# Design review: a nanobody against a Cyanophyceae integrase/recombinase

Target, an integrase/recombinase from Cyanophyceae, possibly a single domain of it: MKVNRHGRAKILTLQEIQLIFNQGFQNGRDRTIFGVCLFSACRIRECCTLFTQDIYTPKGNVRPRLVIRKANTKGKLATRSIPVIEDLRRLLVEYYPMAGDVYLFPGRSDGHISEDSAARILRTACKQVEIIGVSTHSFG

Starting nanobody (VHH): QVQLVESGGGLVQPGRSLRLSCAASGYTRILLYMAWYRQAPGKQRELVASIGLLGSTKYADSVKGRFTISRDNGKNTVYLQMNSLKPEDTAVYYCNVGDGDYWGQGTQVTVSS

Modelled complex:
């Protein structure tokens, strides 16, 4: 059976990432979702479930480091501390008015954006710039 | 292995310009961050300018308006255009990539009458 390429993640070049971010995503929220994934090297599920308090101070300033929470094999939270570089800081500053009270990226009734919604956002951005074969795995 | 090749340093008179370049090779990850630091004799190494993958820049206050950092999207190369050079800019300039993981050997910039 021939390989079905529409389900496989493309390895993005530097230029393709820049094109998707600069011309593909339609707004700052969409850029910020995938900016966090890219610059923190976390999986899309981890990005979708981030807490606002781990990103912003109570005054709304972007923290200089992000805490990425991940359950370990014993069911306890493991954390990574990731420096916020200027590209990501600018995205987060612009995004702040849209951040949820609890979840950084609010969704419908479940409180945070779903992986399926994030996948649709990425697919739309890639279509805008005519890049095929990209999935959320391309970012993580 | 990652290699950083810096060039463009030299001896120039005050008020003149230099352009530094740094080419990164052997890097297996996307370069999210590229920067220039400098170190004058007897001083700590300081950030001069940085540029991110998405084009955001940061400059030391002492060089704002005189220096411009840029990167070539196709070559993993970072540039520092240094205009209106002053004797206080005299230092060894270092290229830095990978969020501080990789450093070049440095290139000397000397601004003197």
């Amino acid at each position: 059976m021939k390989v079905n390429r529409h389900g496989r993640a493309k390895i993005l070049t530097l230029q393709e990432i820049q094109l998707i971010f600069n011309q593909g995503f339609q707004n700052g929220r969409d850029r910020t979702i995938f900016g966090v994934c890219l610059f923190s090297a976390c999986r899309i599920r981890e990005c979708c479930t981030l807490f606002t308090q781990d990103i912003y101070t109570p005054k709304g300033n972007v923290r200089p480091r992000l805490v990425i929470r991940k359950a370990n094999t014993k069911g306890k939270l493991a954390t990574r501390s990731i420096p916020v570089i200027e590209d990501l800081r600018r995205l987060l500053v612009e995004y702040y008015p849209m951040a949820g009270d609890v979840y950084l990226f609010p969704g419908r009734s479940d409180g945070h954006i779903s992986e399926d919604s994030a996948a649709r956002i990425l697919r739309t951005a890639c279509k805008q710039v005519e890049i095929i074969g990209v999935s959320t795995h391309s970012f993580g | 292995q990652v290699q950083l090749v810096e060039s463009g340093g030299g001896l120039v008179q005050p008020g003149r310009s230099l352009r530094l370049s740094c080419a990164a090779s052997g890097y297996t990850r996307i370069l999210l961050y590229m920067a220039w630091y400098r170190q004058a004799p007897g001083k700590q190494r300081e950030l001069v300018a940085s540029i991110g993958l998405l084009g955001s820049t940061k400059y030391a206050d002492s060089v704002k308006g005189r220096f411009t950092i840029s990167r070539d999207n196709g070559k993993n190369t970072v540039y520092l255009q240094m205009n209106s050079l002053k004797p206080e800019d005299t230092a060894v300039y270092y290229c830095n990539v990978g969020d501080g993981d990789y450093w070049g050997q440095g290139t000397q910039v000397t601004v003197s009458s």

The site is mostly helical and draws on target residues L12 to F21, L38 to A41, I85 to R90, F139 and G140. It mixes hydrophobic side chains, such as L14, I17 and F39, with polar ones, such as Q18, E86 and D87. Both chains are numbered sequentially, not by an antibody scheme. Nothing here has been assayed: every structure and every effect on binding is a model's prediction. Each round edits the current lead, the best design up to that point.

Round 1. The edits are G52E and S56A, in the binder's CDR2. The model cannot place the starting design reliably, so neither old residue has contacts to report. The variant comes out ahead in the prediction and becomes the current lead. E52 lies against target I85, E86 and D87 and hydrogen-bonds to the backbone of the last two. A56 touches E86 and D87, with its own backbone bonding to D87. The new bonds may anchor the loop well enough to offset the repulsion between E52 and D87, though the two edits cannot be credited separately.

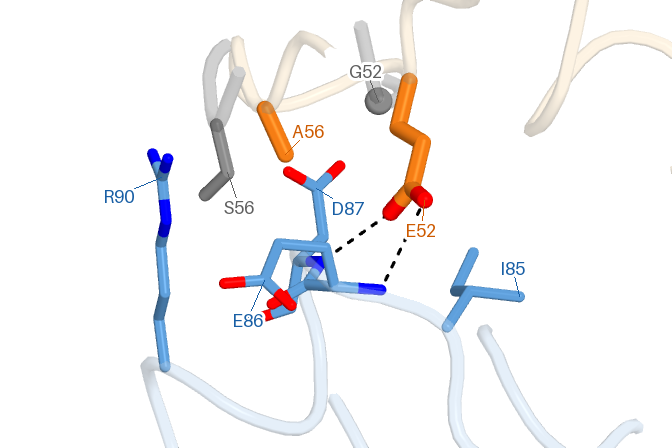
S56A and G52E beside target I85, E86, D87 and R90, with old side chains in gray, new ones in orange and target residues in blue. In every panel, a dashed line is a polar contact in that particular model; some don't hold up in repeat predictions, and the text doesn't count them.

Round 2. R29M in CDR1 accompanies E52A, L53G and L54N in CDR2. R29 has no consistent partner, while E52 bonds to the target backbone. L53 touches target L14 and I17, L54 touches F21, F39 and D87, and both leucines bond to D87 through their backbones. The result is a large predicted loss, and the edits are dropped. No binding mode can be trusted, plausibly because two hydrophobic side chains and the glutamate's hydrogen bonds go at once.

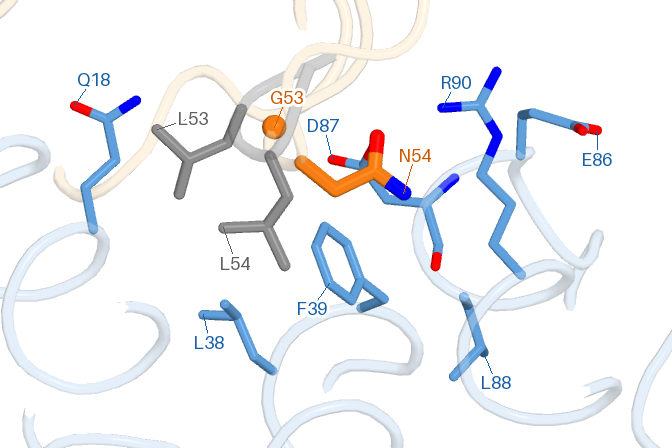
L54N and L53G, overlaid on the earlier design's pose, near target Q18, F39 and D87.

Round 3. L32H changes a CDR1 leucine that rests against target L38 and F39. By the model, this variant is far less likely to bind, so leucine stays. Its position on the target is uncertain. Histidine probably fits poorly because these nonpolar side chains offer its ring nitrogens no hydrogen-bond partner.

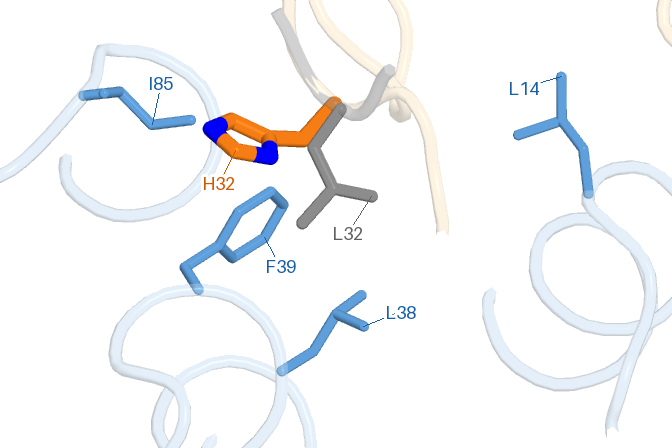
L32H among target L14, L38, F39 and I85.

Round 4. G55L adds a side chain to a CDR2 glycine whose backbone bonds to target D87. It comes out far behind in the prediction, and glycine is kept. The model no longer settles on a complex. The loop may need a backbone shape that glycine adopts easily, or it may lack room for leucine.

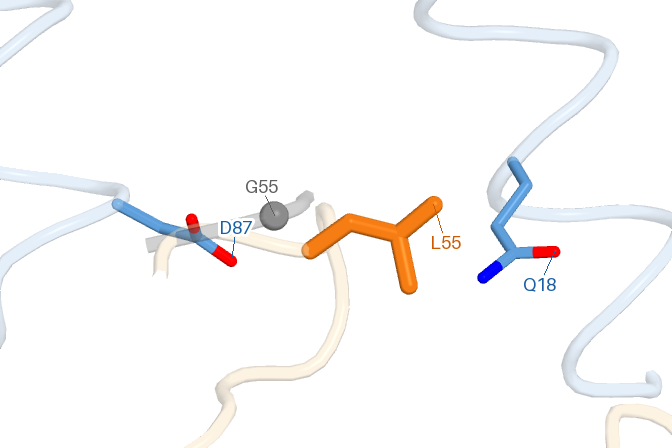
G55L next to target Q18 and D87.

Round 5. L53I alters a leucine that touches target L14 and I17 and makes backbone hydrogen bonds to Q18 and D87. This is a predicted gain, and the variant becomes the current lead. I53 keeps those bonds and the L14 contact but meets F39 instead of I17. Elsewhere, binder T28 gains a hydrogen bond to the backbone of target L12. The two side chains are isomers, so the benefit probably comes from shape, with the branch nearer the backbone fitting this surface better.

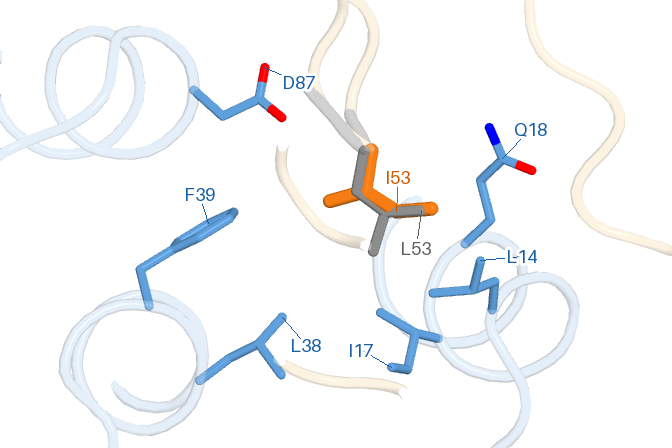
L53I with target L14, I17, Q18, F39 and D87.

Round 6. R29G and L31R are both in CDR1, where R29 now touches target A41 and L31 touches L14. The variant is expected to be a much weaker binder and is set aside. It has no dependable placement. Lost arginine contact, a looser loop or a charge beside hydrophobic L14 could each contribute.

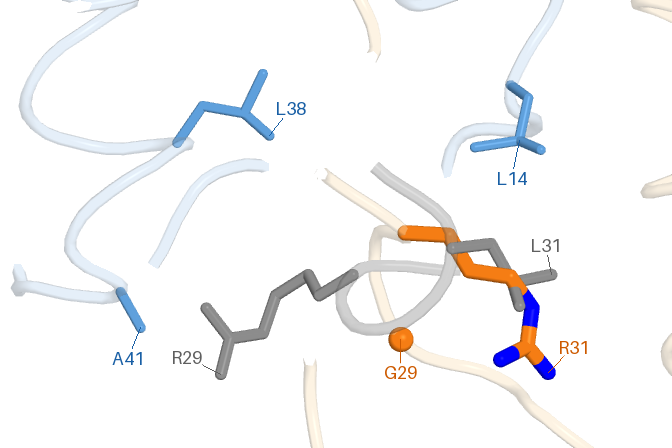
R29G and L31R, overlaid on the earlier design's pose, near target L14, L38 and A41.

Round 7. R29T, L32M, G55R and A56W span both loops. R29 meets target A41, L32 meets L38 and F39, G55 only grazes D87, and A56 touches E86 while its backbone bonds to D87. The predicted loss is large, and the current lead stands. With the complex unresolved, the cause is open, though bulky residues at 55 and 56 could crowd the loop away from D87.

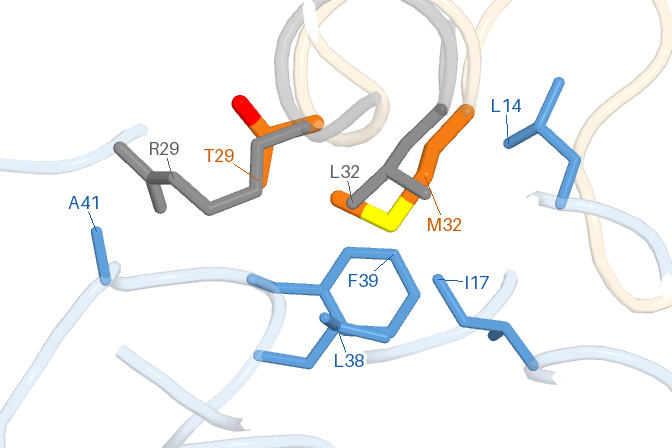
L32M and R29T with target L14, L38, F39 and A41.

Round 8. I30S, L32F and Y33E in CDR1 come with D99S in CDR3. Of the old residues, only L32 steadily touches the target, at L38 and F39. The variant comes out far ahead in the prediction, and all four edits pass into the current lead. F32 keeps both contacts and also reaches target L14 and I17, while binder I53 picks up I17. S30, E33 and S99 make no lasting contact. The larger nonpolar ring probably fills the hydrophobic patch more completely, but L32F is not tested alone, and the other edits may act indirectly.

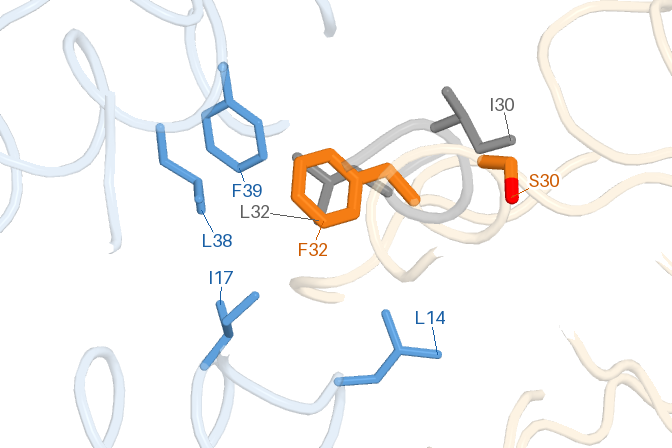
L32F and I30S with target L14, I17, L38 and F39.

Round 9. R29Y and E52N replace two charged residues. In the current lead, R29 hydrogen-bonds to the backbone of target L38 and F139 and touches A41, while E52 bonds to the backbone of E86 and D87. The model makes this variant much less likely to bind, and it is discarded. It cannot be placed with confidence. Tyrosine may fail to reproduce arginine's bonds, and asparagine may be a poorer acceptor than glutamate. Any relief from the like charge near D87 is not enough to compensate.

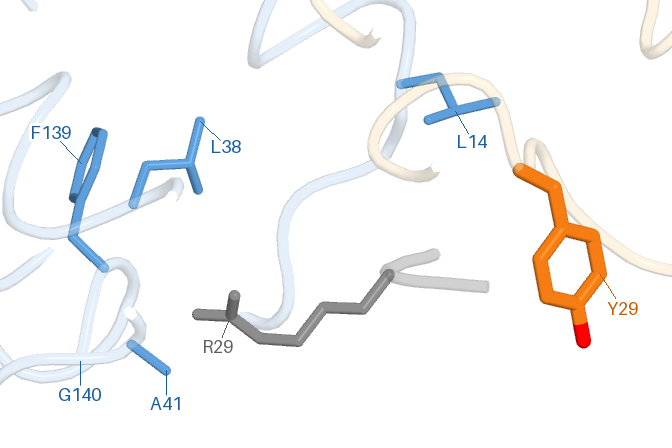
R29Y, overlaid on the earlier design's pose, near target L38, A41 and F139.

Round 10. L31I and I53A change two neighbors of target L14, with I53 also touching I17 and F39. A large predicted loss follows, and neither edit is kept. No reliable interface emerges. Alanine probably leaves a gap against the hydrophobic patch, although the altered branching at 31 may also matter.

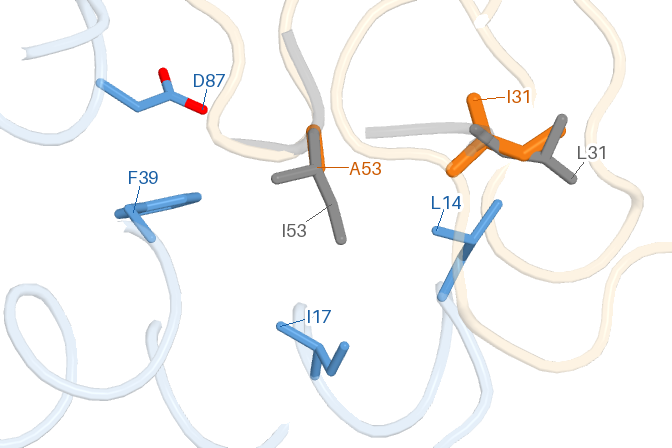
I53A and L31I, overlaid on the earlier design's pose, near target L14, I17, F39 and D87.

Round 11. G55T puts a small, branched side chain on the glycine whose backbone bonds to target D87. The variant falls far behind in the prediction, so G55 remains. T55 makes only glancing contact with target Q18 and D87, and the hydrogen bond is gone. Since both polar threonine and nonpolar leucine fare badly here, space or backbone geometry is a likelier constraint than polarity.

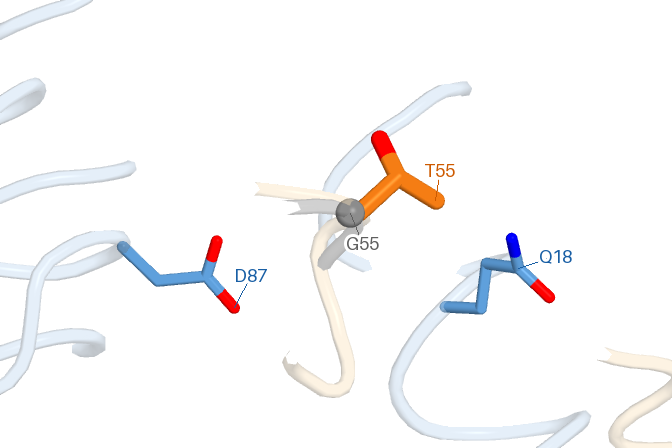
G55T next to target Q18 and D87.

Round 12. L31I is paired with A56P. L31 touches target L14, while A56 sits against E86 and D87 and bonds to D87 through its backbone. The expected result is a far weaker binder, and the current lead is unchanged. The model finds no convincing arrangement. Proline has no backbone NH to donate and restricts the loop, which could disrupt the bond to D87, but L31I may share the blame.

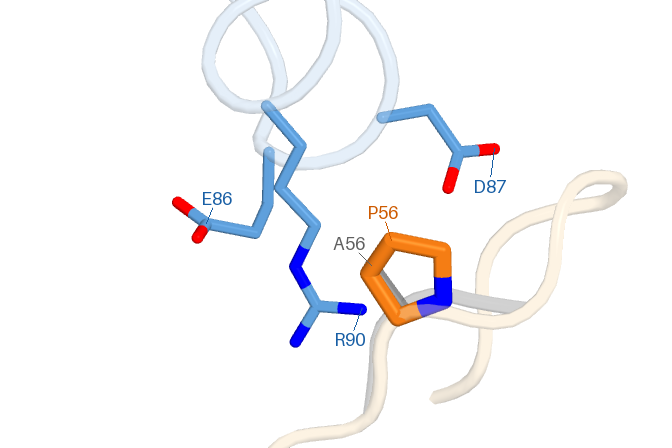
A56P, overlaid on the earlier design's pose, near target E86, D87 and R90.

Round 13. R29L alone replaces the arginine that touches target A41 and bonds to the backbone of L38 and F139. It brings a large predicted loss and is not carried forward. The binding mode becomes uncertain. Leucine's side chain cannot donate hydrogen bonds, which suggests that arginine's reach and polar tip matter more here than hydrophobic contact.

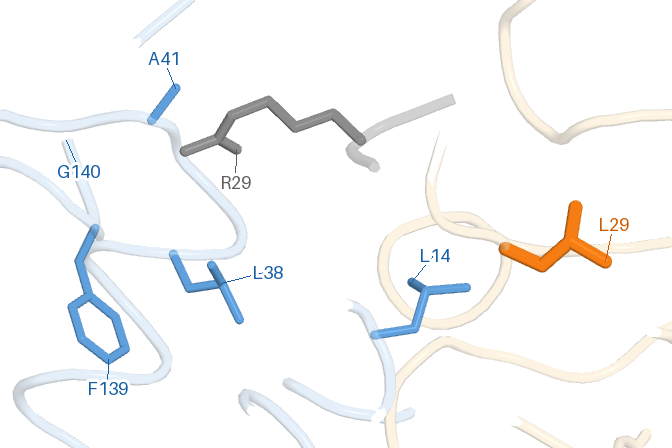
R29L, overlaid on the earlier design's pose, near target L38, A41, F139 and G140.

Round 14. The edits are R29K, L31R, L54V and G55A. R29 bonds to target L38 and F139, L31 touches L14, L54 lies against F21, F39 and D87, and G55 bonds to D87. This design is far less likely to bind, by the model, and is rejected. Its contacts cannot be read reliably. Three of the edits look conservative, yet each alters reach or backbone freedom, and L31R again brings a charge toward L14. No single cause can be separated out.

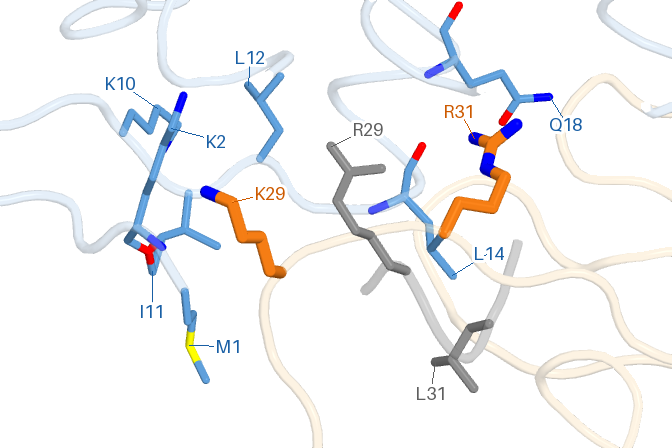
R29K and L31R, overlaid on the earlier design's pose, with target K10, L12, L14 and Q18.

Round 15. R29M and F32M put methionine at two CDR1 positions. R29 bonds to the target backbone at L38 and F139, and F32 contacts L14, I17, L38 and F39. The variant comes out far behind in the prediction, and both edits are dropped. There is no trustworthy complex to inspect, but methionine presumably supplies neither arginine's hydrogen bonds nor the broad, rigid face of phenylalanine.

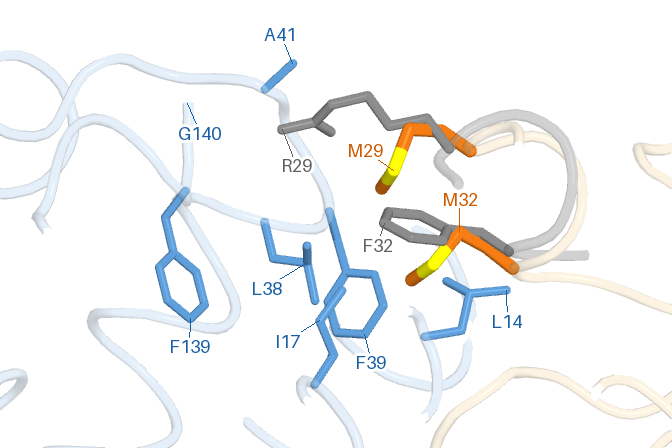
F32M and R29M with target L14, I17, L38, F39 and F139.

The best design overall is the one from round 8, carrying I30S, L32F, Y33E, G52E, L53I, S56A and D99S. It is expected to be a much stronger binder than the start, and its interface is modelled with confidence.

Final sequence: QVQLVESGGGLVQPGRSLRLSCAASGYTRSLFEMAWYRQAPGKQRELVASIEILGATKYADSVKGRFTISRDNGKNTVYLQMNSLKPEDTAVYYCNVGSGDYWGQGTQVTVSS

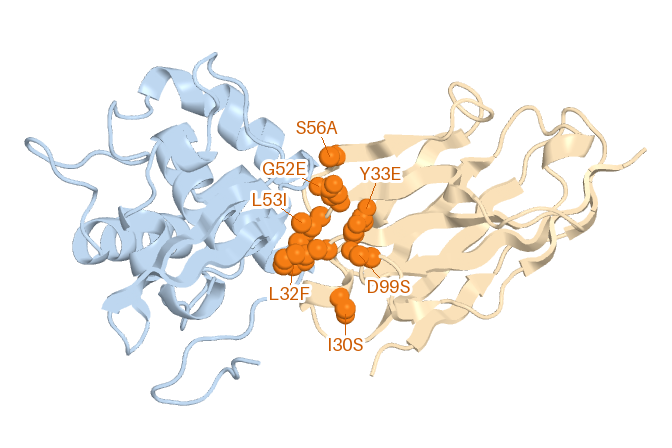
The whole final complex, with the target in pale blue, the binder in pale orange and the side chains that differ from the start as orange spheres.

For this target, the predictions favor a binder that covers the hydrophobic patch of L14, I17, F21, L38 and F39 with closely fitting nonpolar side chains. On the binder, that means phenylalanine at 32, isoleucine in preference to leucine at 53, and leucines at 31 and 54. The evidence for those two leucines, and for phenylalanine over leucine, comes only from combined edits.

Around the patch, the predictions favor hydrogen bonds that involve backbone atoms. Binder R29 supplies a long donor that reaches target L38 and F139, and E52 supplies an acceptor for E86 and D87 despite their charge. The binder's backbone from 53 to 56 holds target D87, with glycine at 55 and a small alanine at 56. Binder T28 and framework N73 add bonds to target L12 and Q18 respectively, though neither is varied. CDR3 makes no steady contact.

The clearest things to avoid, each a large predicted loss on its own, are histidine at 32, leucine at 29, and leucine or threonine at 55. Combined edits also argue, less directly, against other replacements for R29 or E52, arginine or isoleucine at 31, methionine at 32, smaller or polar residues at 53 and 54, and proline or tryptophan at 56.